# Fitting a nanobody to the strand surface of a DUF503 protein

A binding site made mostly of β-strands poses a mixed chemical problem. Greasy side chains need covering, while the hydroxyl groups, charges and backbone atoms among them need either water or a polar partner. The target here, a DUF503 domain-containing protein from Gemmatimonadota, presented such a surface to a nanobody (VHH).

Target sequence: MVFAVTTWDLHLNGCRTLKDKRRVLKSIKDRLHQQFNVSVAETDHHDLWQRAELTAGVVSRDRRHAEEVLAAADRLVAGNGSARIIDSTTSYL

Starting nanobody: EVQLVESGGRLVRTGGSLRLSCAASGFTFSIYVMGWFRQAPGKEREVVAAIVPKSGFTWHADFVKGRFTISRDNAKNTVYLQMNSLKPEDTAVYYCAAGNPPTPPGYVDYWGQGTQVTVSS

Folding the sequences together gives this model.
């Protein structure tokens, strides 16, 4: 069993209010949950409307599958037109 | 020398509560992902819960969701597992583990020796 976690530091290039930010983040989180068996939450920059930190975690019996899930999740986040990945880190347990 | 020392495991009745503690020393606790694993007789070791450093993001397995809560106290170099509404299927040896990013997939940097939890009907 492997636990894997990725943290994304995001710039939200189209957001002009915290309401705009909530809409973009909800879309990203909903799509992540829809396509993957992951837990996801905003973990920093709550008061900034053009910045967010999202964290997603997954458990798998197979380490390669966990890597594949998080790589696909990373592509999903990177493909959102309203967000840009500034930095990402991945940790395993 | 690195140590992870679990404590708090004991016999309890179904529906009871326990709090497990894991005291850490010999490494920079505040930058490590911490987790609890368990292994029942004849079963593979499984992830119960994890907590990310800094942000405090927590993850709990579905089989314990709503019943167990992981937490950490960086001032005391200690990670906890609060276990409520215990069931006989929670009977296992519980292990504390530490993984430092970027740790290769499937590797845990440090393990404790385990503490036995037994839940009677």
């Amino acid at each position: 069993m492997v636990f894997a976690v990725t943290t994304w530091d995001l710039h939200l290039n189209g957001c002009r209010t915290l309401k705009d930010k909530r809409r973009v983040l909800k879309s990203i989180k909903d799509r992540l949950h829809q396509q993957f068996n992951v837990s996801v939450a905003e973990t920093d920059h709550h008061d900034l409307w053009q910045r967010a930190e999202l964290t997603a975690g997954v458990v798998s019996r197979d380490r390669r599958h966990a890597e594949e899930v998080l790589a696909a999740a990373d592509r999903l986040v990177a493909g959102n037109g309203s967000a840009r990945i500034i930095d990402s880190t991945t940790s395993y347990l | 020398e690195v140590q992870l020392v679990e404590s708090g495991g004991r016999l309890v009745r179904t529906g009871g509560s326990l709090r497990l503690s894991c005291a850490a020393s010999g490494f920079t606790f505040s930058i490590y992902v911490m987790g609890w694993f368990r292994q029942a007789p004849g079963k593979e070791r499984e992830v119960v819960a994890a907590i990310v450093p800094k942000s405090g993001f927590t993850w709990h397995a579905d089989f314990v969701k709503g019943r167990f809560t992981i937490s950490r106290d960086n001032a005391k170099n200690t990670v906890y597992l609060q276990m409520n509404s215990l069931k006989p299927e929670d009977t296992a040896v519980y292990y504390c583990a530490a993984g430092n990013p970027p740790t290769p997939p499937g590797y845990v940097d440090y393990w404790g020796q385990g503490t036995q939890v037994t839940v009677s009907s």

All structures were computed, and every statement about binding is a prediction drawn from a modelled interface rather than a measurement. Numbering is sequential along each chain and follows no antibody scheme. Target residues are always labelled as such, and all others belong to the binder.

At the start, the CDR2 loop and nearby framework covered a patch that included target F3, V5, T43 and V59. V33 and F37 met the target's terminal L93, Y107 lay against target R63, and E44 formed a salt bridge with target R61. Each step was made from, and compared with, the parent sequence, meaning the best design up to that point.

## CDR2 at the target's phenylalanine

Step 1, A50->I in CDR2, was predicted to be severely damaging. Alanine had rested against target F3, whereas the isoleucine variant could not be placed reliably on the target. The space beside the ring probably suited a methyl group and left no room for a branched chain.

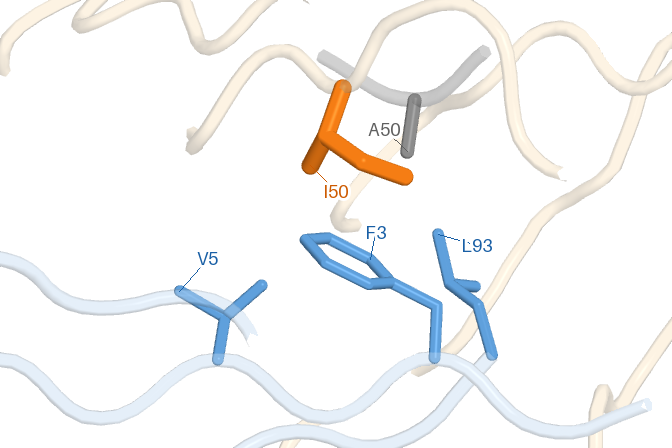
A50->I beside target F3, V5 and L93, with the old side chain in gray, the new one in orange and target residues in blue. Here and below, any dashes link polar atoms that lie close in one sampled model; the discussion ignores those that don't recur across predictions.

## CDR3 along the target's terminal strand

In step 2, the CDR3 mutation V108->I ranked lower than the parent sequence. Valine had made no lasting contact, and the longer isoleucine reached target L93. An added hydrophobic contact was therefore no guarantee of improvement, perhaps because it crowded the other residues around that leucine.

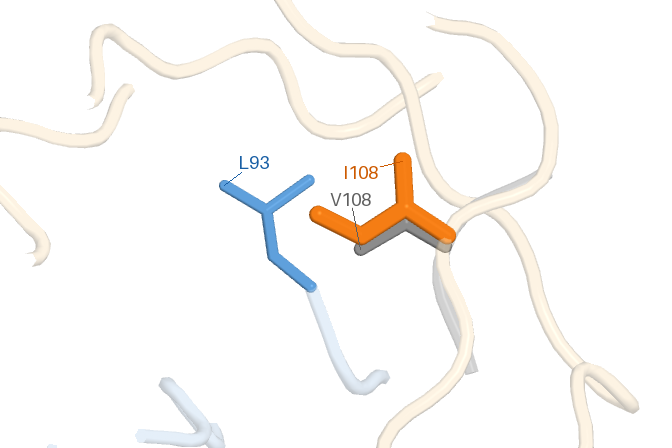
V108->I next to target L93.

P101->F, step 3, came out behind in the prediction. Proline had grazed target T90 and S91, while phenylalanine lay against target S91. A small polar residue offers an aromatic ring little to bury, and the loop may also have missed proline's rigidity.

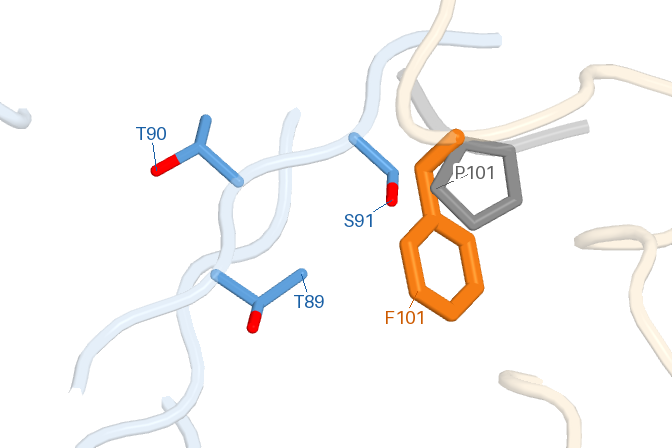
P101->F alongside target T89, T90 and S91.

Step 4 introduced P105->Q, which was predicted to be tolerated but brought no gain and was not kept. Neither residue engaged the target steadily, consistent with a loop position outside the interface.

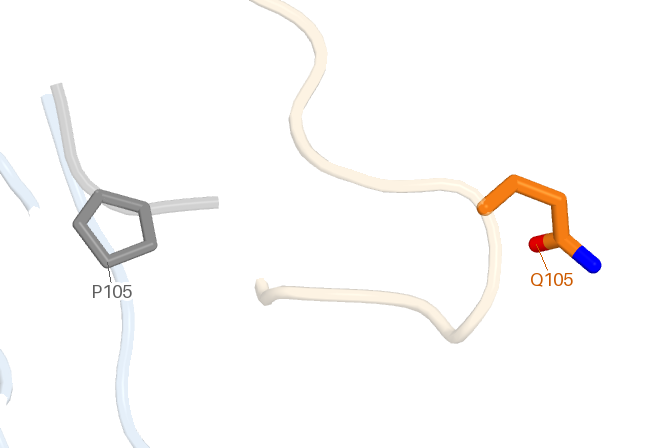
P105->Q, with the old binder laid onto the new pose and no target residue near enough to draw.

## Around the target's terminal leucine and across to CDR2

Step 5 combined M34->I in CDR1 with A98->K and P102->I in CDR3, and the variant ranked lower. Before and after, positions 34 and 98 only brushed target L93, and position 102 only brushed target T90. These contacts neither explained the decline nor singled out a mutation.

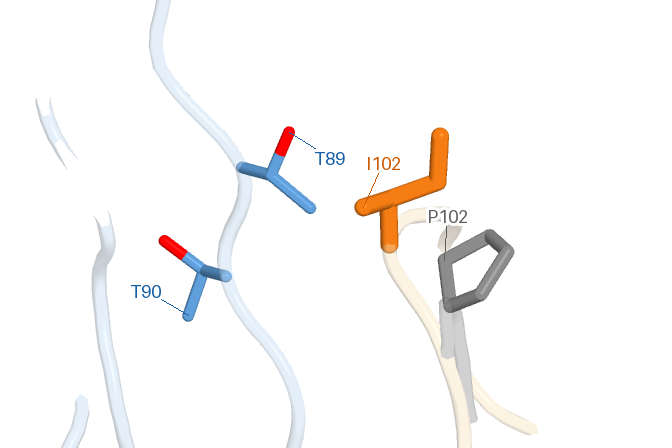
P102->I near target T89 and T90.

A97->M, at the base of CDR3, came out level with the parent sequence in step 6 and was not carried forward. Methionine turned a glancing contact with target L93 into proper packing. Its flexible chain apparently found room, though without any predicted benefit.

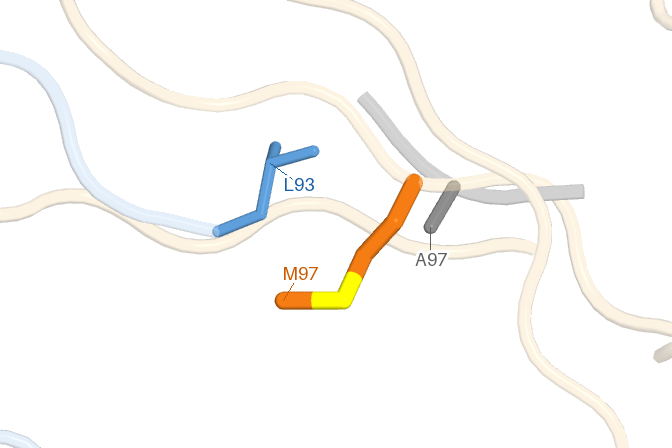
A97->M beside target L93.

In step 7, G99->R in CDR3 ranked far lower. Glycine had sat just within reach of target Y92 and L93, and with arginine no dependable complex emerged. A long, charged side chain may not have fitted there, or the loop may have needed glycine's backbone freedom.

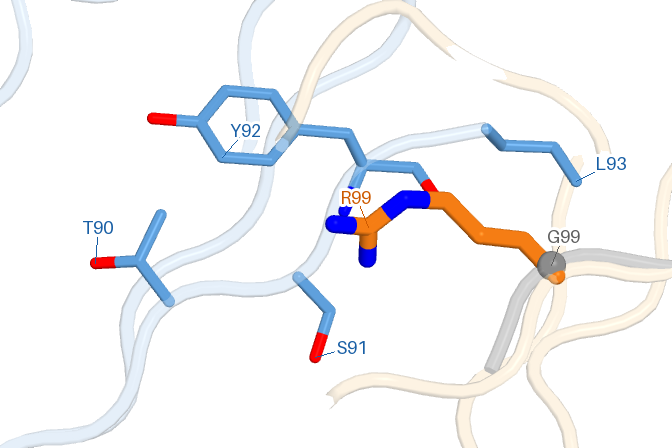
G99->R near target T90, S91, Y92 and L93, with the variant laid onto the earlier design's pose.

Step 8 joined S55->I in CDR2 to A97->D and G106->S in CDR3, a set predicted to be damaging. Position 55 loosened against target T43, position 106 lost its faint contact with target R63, and D97 pressed against target L93. K54 gained salt bridges to target D44 and E53, while F57 came away from target A41 and T43. Either the lost packing or a carboxylate beside leucine could have outweighed the new charge pairs, but the effects could not be separated.

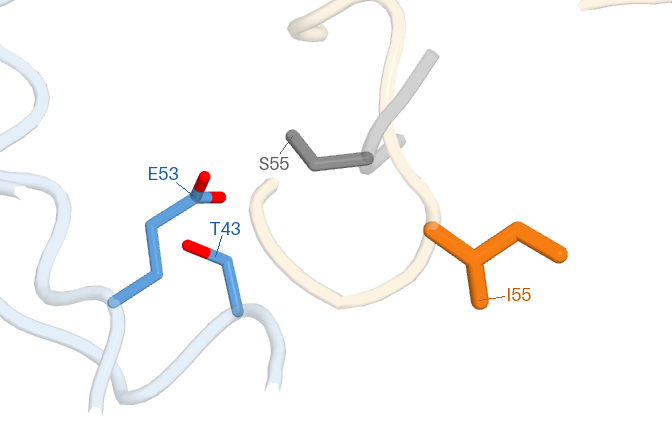
S55->I with target T43 and E53.

M34->R, F57->S and G99->A, one in each CDR, made up step 9 and came out far behind in the prediction. F57 had spanned target S39, A41, T43 and T55, while M34 and G99 had skimmed the target's terminal residues. The variant had no trustworthy binding pose. Losing the ring was a plausible cause, although either accompanying mutation could have contributed.

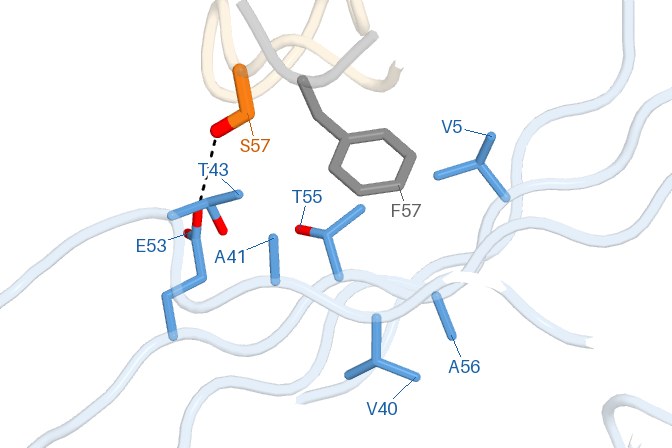
F57->S among target residues including V5, A41, T43 and T55.

Step 10, G35->I in CDR1, was predicted to be highly damaging. Glycine had made only marginal contact with target L93, yet isoleucine left the model without a convincing complex. As at position 99, a faint contact from glycine did not seem to mean that there was space to fill.

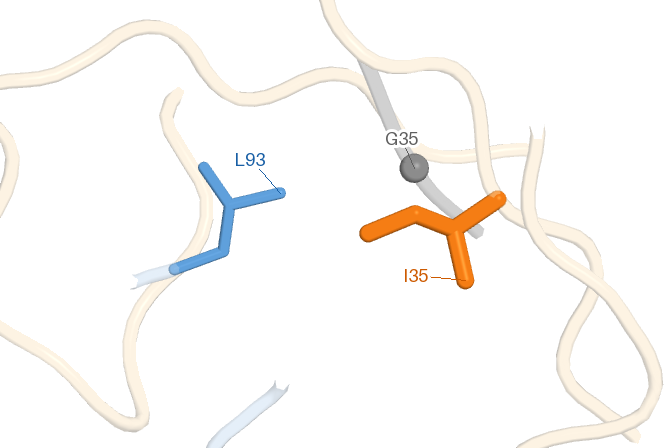
G35->I close to target L93.

## The flanks of CDR3

D109->S, near the end of CDR3, ranked higher in step 11 and entered the parent sequence. Neither aspartate nor serine held a steady target contact in this comparison, so direct interactions did not explain the gain. Removing a charge near the hydrophobic interface may have eased burial or let the loop settle differently.

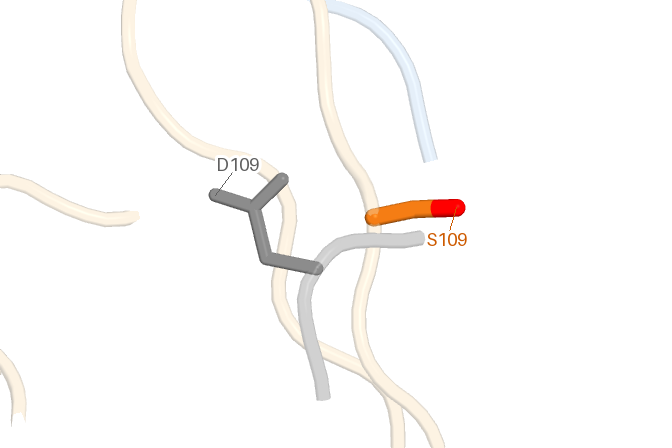
D109->S, with no target residue close enough to appear.

Step 12 brought together V52->F in CDR2 with A97->F and Y107->M in CDR3, and it ranked far lower. In the parent sequence, V52 touched target V5, while Y107 lay against target R63, Y92 and L93 and hydrogen-bonded to that leucine's backbone. The variant's placement was too uncertain to interpret. The new rings may have caused crowding, and methionine lacks tyrosine's hydroxyl, but no single cause was isolated.

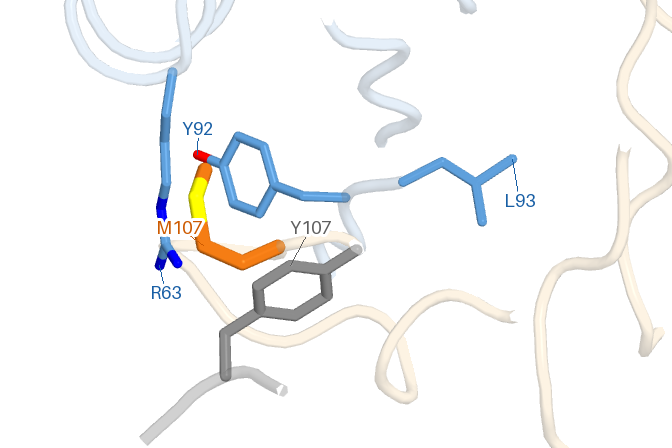
Y107->M near target R63, Y92 and L93, with the variant laid onto the earlier design's pose.

The CDR3 mutation T103->D, step 13, was predicted to be damaging. Position 103 had no stable contact with the target in either form, but framework V47 lost its packing against target F3. This suggested an indirect effect on how the nanobody sat.

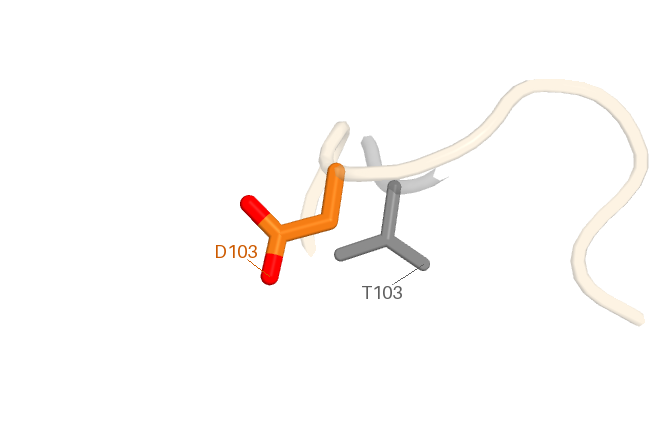
T103->D, with no target residue within drawing range.

## CDR2 on the face of the strands

In step 14, F57->G came out far behind in the prediction. The ring's coverage of target S39, A41, T43 and T55 shrank to a trace of contact with target T43, and the nanobody shifted. F37 and S55 found new partners, but V47 left target M1, V52 left target V5, and S55 left target T43. This single mutation supported the view that a broad ring lying over short side chains helped to hold the pose.

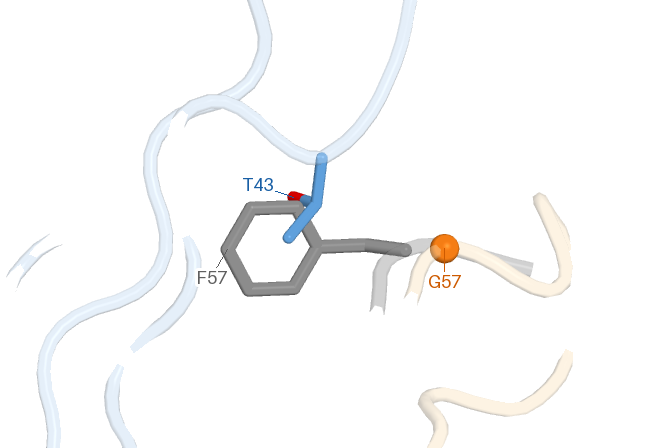
F57->G beside target T43, with the old binder laid onto the new pose.

Step 15, S55->E, ranked lower. Serine had nestled against target T43, whereas glutamate brought its negative charge close to target D44. K54 gained a salt bridge to target E53, and F57 moved from target A41 and T43 to target A56 and G57. Charge repulsion was a likely cost, as was the displaced ring, which had lost the same partners in step 8.

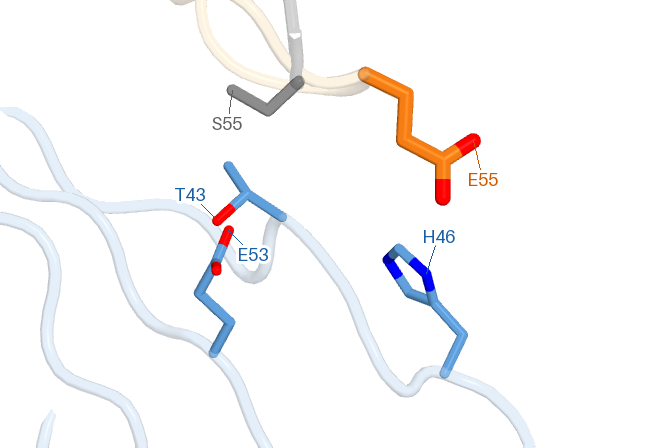
S55->E with target T43, H46 and E53.

## CDR1 and CDR3 at the terminal strand

M34->D in CDR1 was predicted to be advantageous in step 16 and joined S109 in the parent sequence. Both side chains scarcely reached target L93. Nearby Y32, however, gained packing against target V5 and T89 and a hydrogen bond to target T7, while V47 lost contact with target M1. The benefit probably came from a repositioning of CDR1 that brought the tyrosine into play.

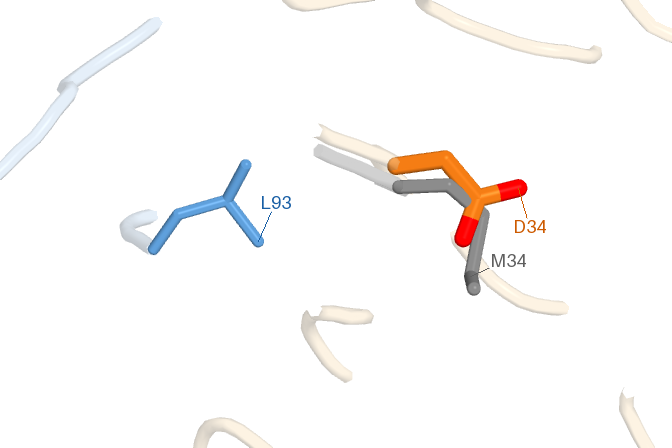
M34->D near target L93.

Step 17, N100->Q in CDR3, ranked about the same as the parent sequence and was not retained. The backbone hydrogen bond with target S91 persisted, as might be expected for an interaction that depends little on side-chain length.

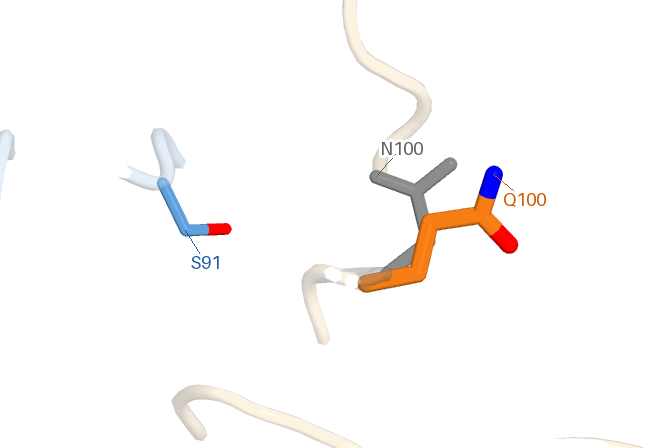
N100->Q beside target S91.

Step 18 combined F29->S in CDR1, the reversal D34->M and N100->Q; it came out ahead in the prediction and became the parent sequence. Position 29 still had no steady target contact, position 34 still grazed target L93, and position 100 kept its bond with target S91. Elsewhere, P101 replaced P102 against target T89, and S109 lost a contact with target L93 that it had by then acquired. N100->Q alone had been neutral, which hinted at the CDR1 mutations or a joint effect, but the contacts gave no clear explanation.

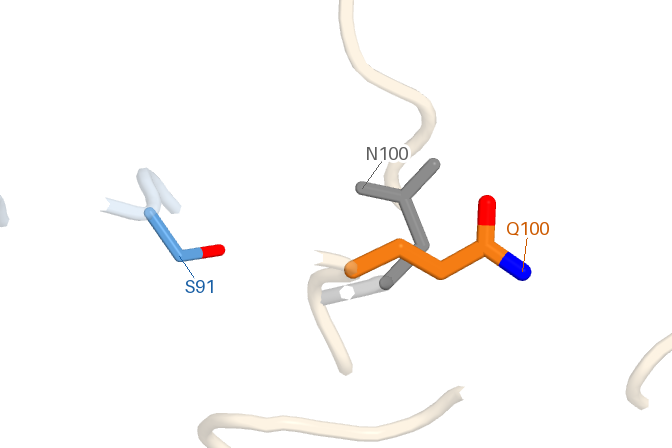
N100->Q in the combined variant, shown with target S91.

In step 19, V108->A in CDR3 was predicted to be tolerated, and the parent sequence stayed unchanged. Valine had lacked a steady contact, and alanine only skimmed target Y92. Read alongside step 2, this suggested that the position accepted a smaller side chain more readily than a larger one.

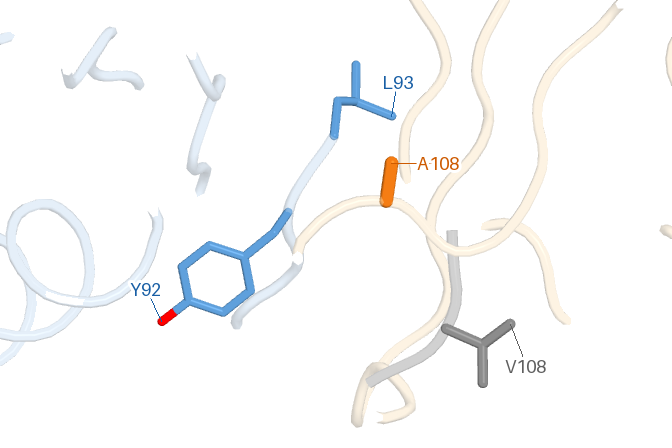
V108->A near target Y92 and L93, with the old binder laid onto the new pose.

## The interface as a whole

The best design came from step 18 and ranked far higher than the start, with a confidently predicted interface. It carried F29->S, N100->Q and D109->S. Position 34 had returned to methionine, yet Y32 kept its new contacts, so in this sequence they did not require aspartate.

Final nanobody: EVQLVESGGRLVRTGGSLRLSCAASGFTSSIYVMGWFRQAPGKEREVVAAIVPKSGFTWHADFVKGRFTISRDNAKNTVYLQMNSLKPEDTAVYYCAAGQPPTPPGYVSYWGQGTQVTVSS

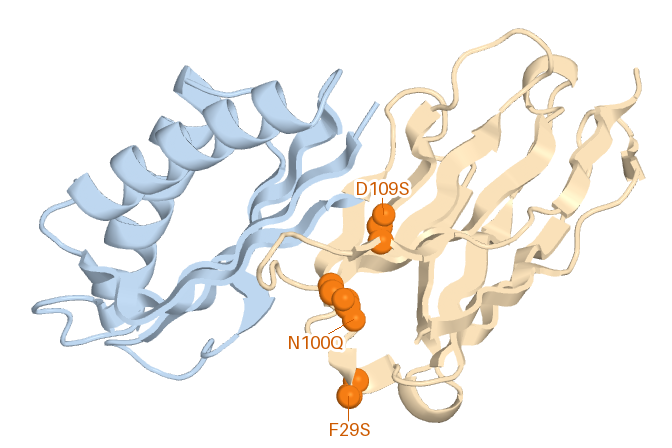
The whole final complex, with the target in pale blue, the binder in pale orange and the side chains that differ from the start as orange spheres.

The predictions favored a binder that laid aromatic rings across this target: F57 over the short side chains around target A41, T43 and T55, W59 on target F3 and V59, and Y107 against target R63 and Y92. Y32 suited the mixed surface, covering target V5 and T89 while hydrogen-bonding to target T7. Compact hydrophobic residues, V33, V47, A50 and V52, filled in around target F3 and V5, and F37 met target L93. Along the terminal strand, position 100 made its backbone hydrogen bond as either asparagine or glutamine, while P101 and P102 rested on target T89 and T90.

The predictions also favored keeping G35, A50 and G99 small, and serine over aspartate at position 109. They went against removing the F57 ring, enlarging P101 or V108, and placing an acidic residue at position 103 or at position 55, beside target D44. Extra packing on target L93 brought no gain by itself. The predicted improvements came from mutations with little direct side-chain contact, which left the main packing residues in place.